The starting design was a 65-residue helical minibinder against an ERAP1-like C-terminal domain-containing protein from Panpulmonata.

Target: MYKESDTASEKINLLLGLSCSKEPWILNNYLNLILEETSPIRKQDALSAVSYVASNTIGRNLAWNFFREHFIQLKESFGSSFFQWANIIDSVTRSFNTEFELQELKMFKASQEGQFGSGERSIIQAIEKVETNVKWMNKNLNRISAWLTAHIS

Starting binder: SEEESEEEKLEKKLKYIEDRLFQAGDYAKEVLEENPELSEEKSEKIYDEFIEFFSEELVKEVKNQ

In silico complex, binder last:
Amino acid sequence: MYKESDTASEKINLLLGLSCSKEPWILNNYLNLILEETSPIRKQDALSAVSYVASNTIGRNLAWNFFREHFIQLKESFGSSFFQWANIIDSVTRSFNTEFELQELKMFKASQEGQFGSGERSIIQAIEKVETNVKWMNKNLNRISAWLTAHIS
Amino acid sequence: SEEESEEEKLEKKLKYIEDRLFQAGDYAKEVLEENPELSEEKSEKIYDEFIEFFSEELVKEVKNQ
Repeated sequence: MYKESDTASEKINLLLGLSCSKEPWILNNYLNLILEETSPIRKQDALSAVSYVASNTIGRNLAWNFFREHFIQLKESFGSSFFQWANIIDSVTRSFNTEFELQELKMFKASQEGQFGSGERSIIQAIEKVETNVKWMNKNLNRISAWLTAHIS
Repeated sequence: SEEESEEEKLEKKLKYIEDRLFQAGDYAKEVLEENPELSEEKSEKIYDEFIEFFSEELVKEVKNQ
């Protein structure tokens, strides 16, 4: 089946497959396709595509950088939908759990102050979630590391 | 809220477990990727064992609250 309209689930499977790559340049090319007028990625699937890359260990920072670098385009394209806009903000920050990542997020919010539109509450909530993540990981990291060390050796 | 039903309390506990497993699991993947001498099969086995272990620990934590 070669027709794009035949299989919404096949398109979703392709998005998932590309987002699982371990090659940064593949993930970056995939993200940049979202912004192209001739994108094979439908606009309604674009936020899911960013979310899939953000869930990839290698793709996490790439999705965050993509979101920051193209913030205005993404806001113009998707910012009128509260749920879509909130979902991308949550997706690109959900894994953050270090002090460095928390400060990056706070600095970004400050740099775009007043520009979040319907996402204003979402970015505030994202910061609060990352603060909680940082505290939790700091408390639990040694226990997690010890288990892994014991089971790898 | 006064409207916090038993269902809403359960949802909060499950969300907590999910979020903590996501954080812990993500760290575990990074550690396993830093150990290239492990086969993919062995890495997957260790990851699965970690998730099973840690999920049980989180469930115990939540039940004791």

Every structure and effect here was computed, and none has been confirmed by experiment.

Binder helix 1 made polar contacts through D19, R20, Q23, D26 and E30, while its Y27 lay against a largely hydrophobic patch. The connecting loop covered target I152, and helix 2 set I46, F50, F53 and F54 along the target's helical surface from W136 to I152. This design was the first lead.

## Mutant 1: Y27F/N35S/E49M

This variant looked likely to bind about as well as the current lead. On helix 1, F27 kept target L141, I144 and L148 and traded S145 for M137. S35 in the loop still met target I152, and M49 on helix 2 still met target W147. The tyrosine hydroxyl seemed dispensable, but nothing was carried forward.

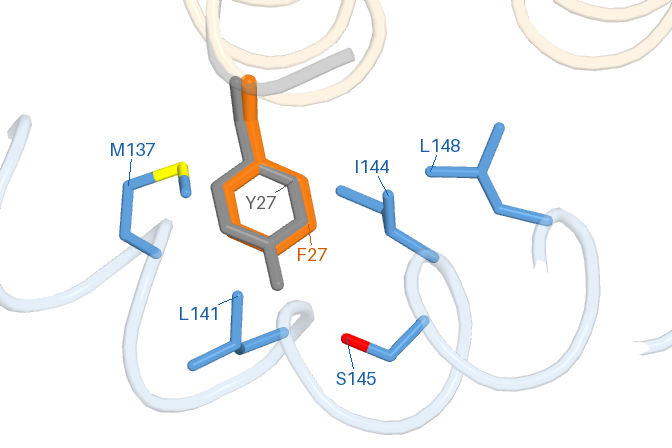
Y27F with the old side chain in gray, the new one in orange, and target M137, L141, I144, S145 and L148 in blue. Throughout, dashed lines are the polar contacts of just the one model drawn; some don't hold up in repeat predictions, and the text doesn't count them.

## Mutant 2: Q23N/I46F

My read on Q23N/I46F was probably a large loss in affinity. Q23 had hydrogen-bonded to target N97 and the R94 backbone, while I46 had rested on target H151 and I152. The mutant could not be placed reliably. Asparagine may have been too short or phenylalanine too bulky, but their effects could not be separated.

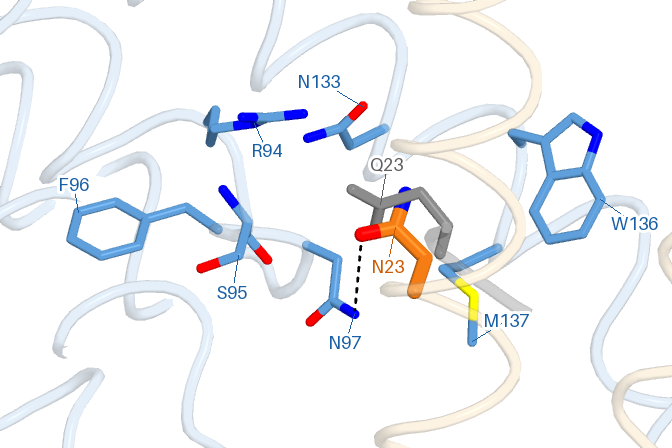
Q23N with target R94, S95, N97 and N133.

## Mutant 3: R20I/F22W/D26E

The predicted binding outcome against the current lead was a loss. I20 kept target W136 but could not make arginine's hydrogen bond to N133. W22 only grazed target S55 and S95, where F22 had packed against S95. E26 lost aspartate's hydrogen bond to target T57 and salt bridge to R60. Helix 1 seemed to have loosened at several points together.

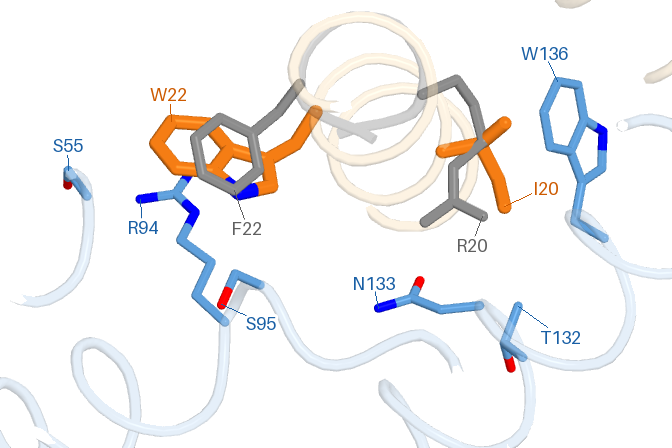
R20I/F22W with target S55, S95, N133 and W136.

## Mutant 4: D19V/F50Q

With D19V/F50Q, modelled binding was preserved and the lead stood. V19 gave up the salt bridge to target R94, and Q50 kept target W147 while losing I144 and L148. New contacts, including binder Q23 with target W136 and the N133 backbone, may have compensated.

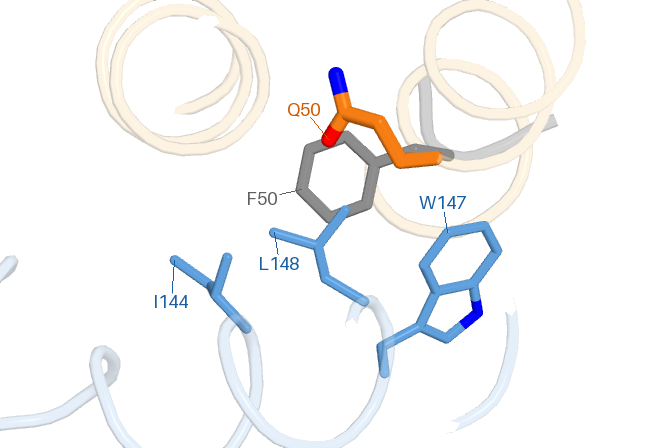
F50Q with target I144, W147 and L148.

## Mutant 5: E3N/R20N/Q23F

Expected affinity fell sharply from the current lead's, and no dependable binding mode emerged. E3, near the binder's N-terminus, had made no lasting contact, whereas R20 and Q23 had both hydrogen-bonded to the target. I suspected Q23F, since a phenyl ring cannot replace an amide's hydrogen bonds, though it was not tested alone.

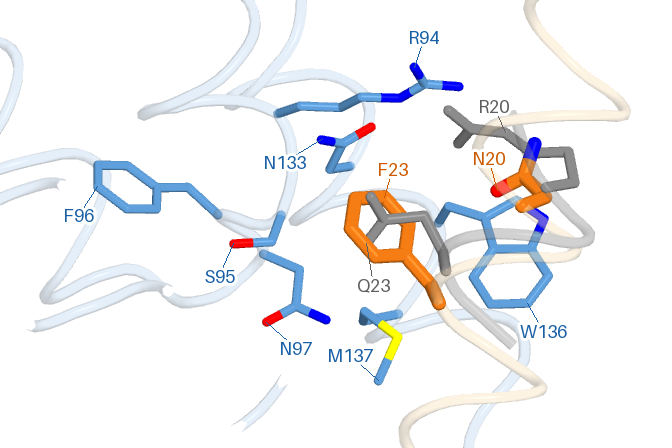
R20N/Q23F with target R94, N97, N133 and W136.

## Mutant 6: E18W/I46W/F50M

This variant was predicted to underperform the current lead badly. E18 had only brushed target R94, but I46 and F50 had covered target I144, W147, L148, H151 and I152 between them. The mutant's placement was too uncertain to read contacts from. As in mutant 2, an aromatic replacement for binder I46 may have crowded that surface.

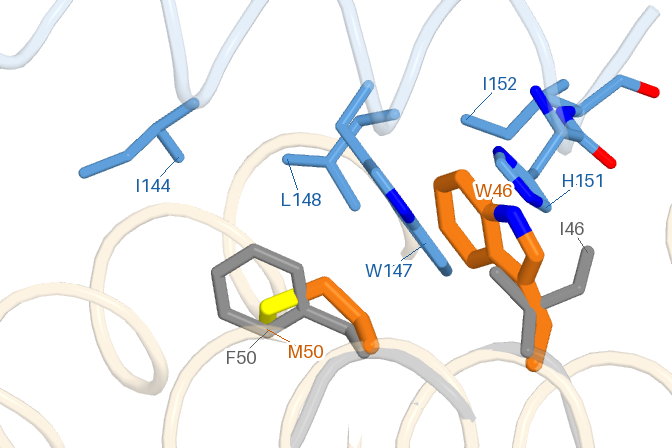
I46W/F50M laid onto the earlier design's pose, with target I144, W147, L148, H151 and I152.

## Mutant 7: Y16F/F53W/K63L

This mutant looked likely to bind much like the current lead, which stayed. F16 packed against target W136, which tyrosine had only skimmed, W53 kept target W147, and position 63 remained off the interface. Binder E61 gained a salt bridge to target R143, yet the extra contacts brought no clear benefit.

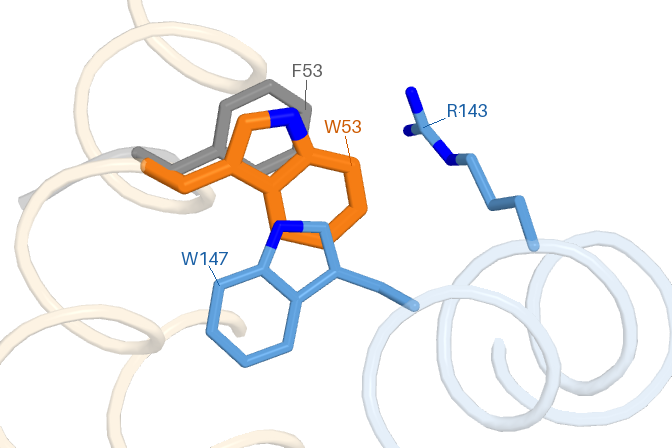
F53W with target R143 and W147.

## Mutant 8: R20W/D26G

My read here was probably no real difference in affinity, so the lead held. W20 exchanged the hydrogen bond to target N133 for broader packing across W136, N140 and I144. G26 lost target T57 and R60, and binder D19 lost its salt bridge. The large indole may have offset those polar losses.

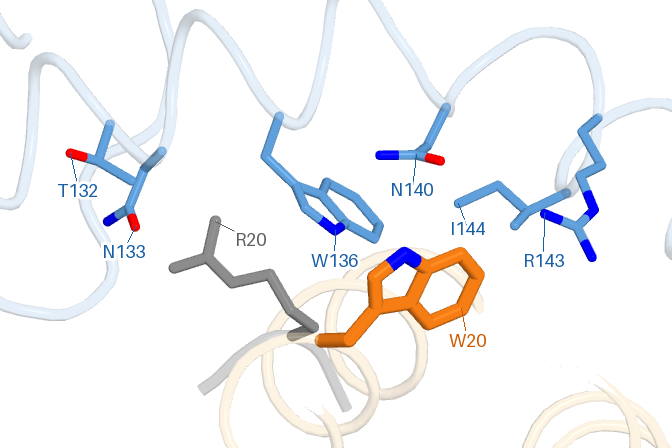
R20W with target N133, W136, N140 and I144.

## Mutant 9: E33L/F54Y

The computed binding outcome was a wash, and neither mutation was kept. L33 on helix 1 reached target T57, which glutamate had not steadily touched. Y54 retained target W136 and I144, left R143 and hydrogen-bonded to N140. Binder D19 again lost target R94, suggesting that this salt bridge was optional.

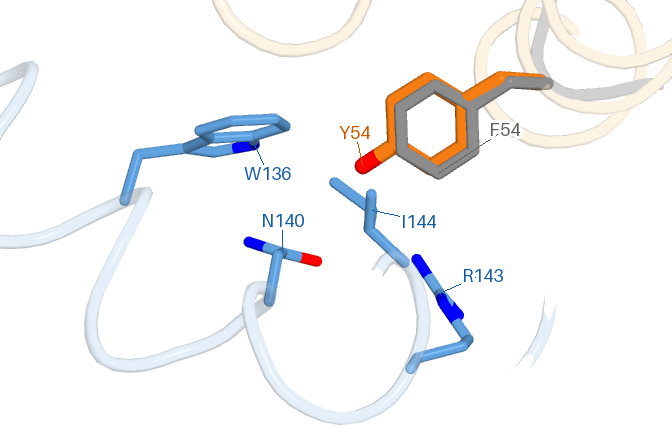
F54Y with target W136, N140, R143 and I144.

## Mutant 10: Q23K/Y27Q

With Q23K/Y27Q, predicted binding was diminished. K23 kept the hydrogen bond to the target R94 backbone but lost the one to N97. Q27 held target L141 and I144 but lost S145 and L148, and binder D19's salt bridge also went. Either the missing amide at 23 or the missing ring at 27 could explain the decline.

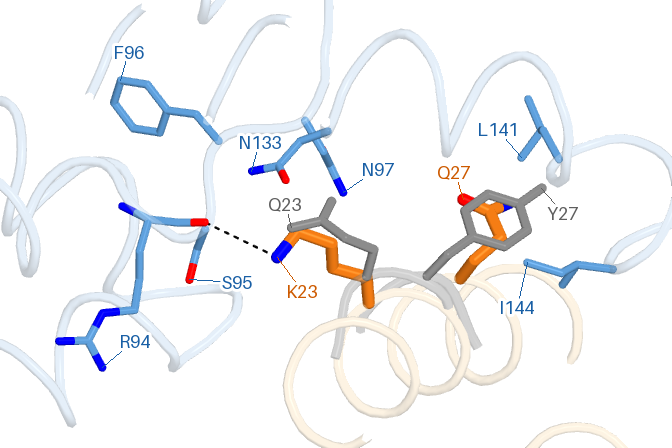
Q23K/Y27Q with target R94, N97, L141 and I144.

## Mutant 11: R20T/Y27H/A28R

Modelled affinity dropped far below the current lead's, with no trustworthy pose. Y27 and A28 had both sat against target L148, and R20 had engaged target N133 and W136. A long, charged arginine in alanine's place plausibly disrupted hydrophobic packing, although the other mutations may have contributed.

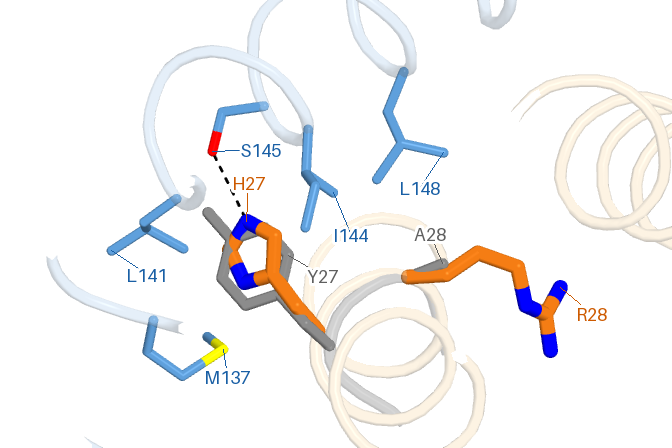
Y27H/A28R with target L141, I144, S145 and L148.

## Mutant 12: E18I/D26E/F50M

This variant's predicted binding underperformed the current lead's. I18 made no lasting contact, E26 kept target R60 but lost T57, and M50 kept target W147 and L148 but lost I144. Binder D19 also lost target R94, and binder F54 shifted from target W136 to W147. Since mutant 4 had tolerated similar losses, the contacts did not clearly explain this result.

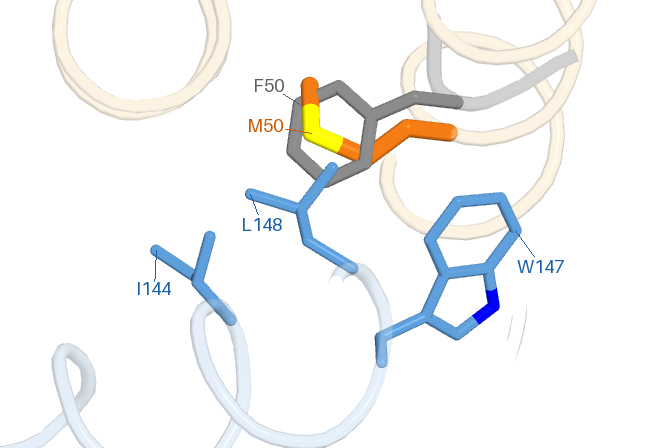
F50M with target I144, W147 and L148.

## Mutant 13: F22L/E30N/E49K

This variant looked likely to bind about as well as the current lead and was not adopted. L22 only skimmed target S95, and N30 lost the salt bridge to target R60. K49 still lay against target W147 despite the charge reversal, suggesting that this contact relied on the side chain's aliphatic stem.

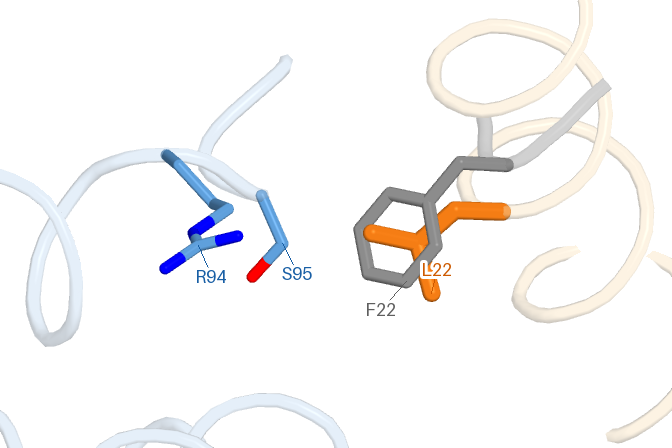
F22L with target R94 and S95.

## Mutant 14: D26E/F54M

My read on D26E/F54M was probably a gain in affinity, and it became the current lead. E26 kept the salt bridge to target R60 without the T57 hydrogen bond, and M54 kept target W136 and I144 without R143. Binder K15 no longer sat near the like-charged target R94, though binder D19 lost its bridge there too.

Flexible methionine may have fitted the hydrophobic surface better, or reduced repulsion may have helped. D26E had also appeared in two poorer mutants, and neither mutation was isolated.

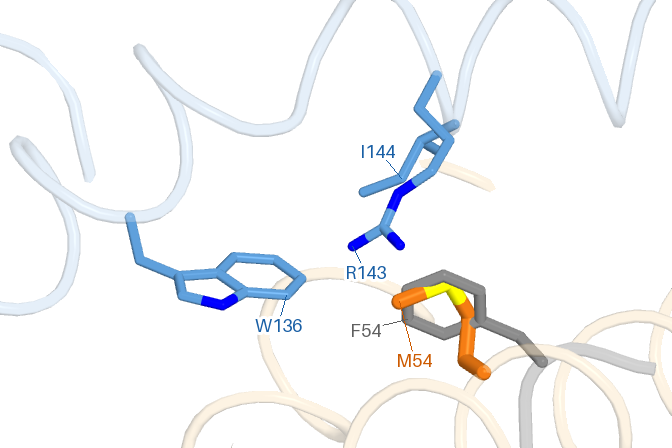
F54M with target W136, R143 and I144.

## Mutant 15: Y16T/R20N/N35H

The predicted binding outcome against the D26E/F54M lead was a gain, and all three mutations were carried forward. T16 dropped tyrosine's faint contacts with target T132 and W136. N20 kept target W136 but lost N133, and H35 stayed on target I152.

The new contacts arose elsewhere: binder Y27 hydrogen-bonded to target S145, binder I46 reached target W147, and binder E61 formed a salt bridge with target R143. Smaller side chains at 16 and 20 may have let the helices settle differently. R20N's presence here also made Q23F the likelier culprit in mutant 5.

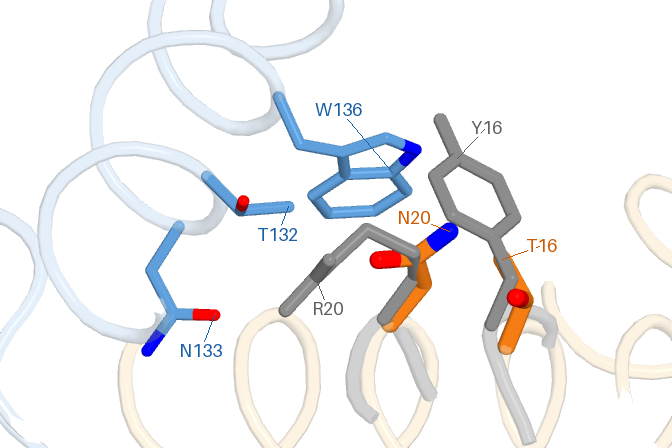
Y16T/R20N with target T132, N133 and W136.

## Mutant 16: E49K/F53W

With E49K/F53W, expected binding was preserved and the current lead remained. K49 stayed against target W147, while W53 extended from it onto target R143 and I144. Binder I46 lost its contact with target W147, perhaps cancelling any benefit from the larger ring.

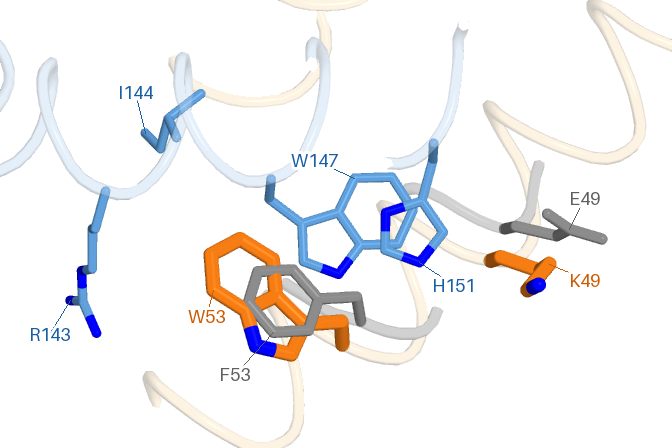
E49K/F53W with target R143, I144, W147 and H151.

## What the predictions favor

The best design was mutant 15, carrying Y16T/R20N/D26E/N35H/F54M. It was predicted to bind far better than the start, with a confidently modelled interface.

Final binder: SEEESEEEKLEKKLKTIEDNLFQAGEYAKEVLEEHPELSEEKSEKIYDEFIEFMSEELVKEVKNQ

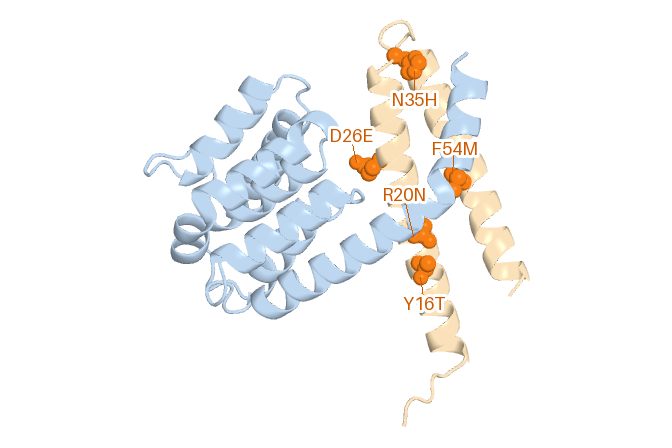
The final complex, with the target in pale blue, the binder in pale orange and side chains changed from the start as orange spheres.

The predictions favored hydrophobic coverage of target W136, I144, W147, L148 and I152. On the binder, that meant tyrosine or phenylalanine at 27, a small alanine at 28, isoleucine at 46, aromatics at 50 and 53, and methionine at 54, although glutamine at 50 was tolerated once. Binder Q23 looked like the key polar anchor, bonding to target N97 and the R94 backbone. In the best design, binder E26 and E30 paired with target R60, and binder E57 and E61 with target R143, though individual salt bridges often proved expendable. Smaller polar residues at binder positions 16 and 20 accompanied a gain, and 35 and 49 were permissive.

The changes to avoid were replacing binder Q23, putting a large aromatic at 46, and introducing polar or charged residues at 27 and 28. Because mutations always came in groups, each of these preferences is an inference.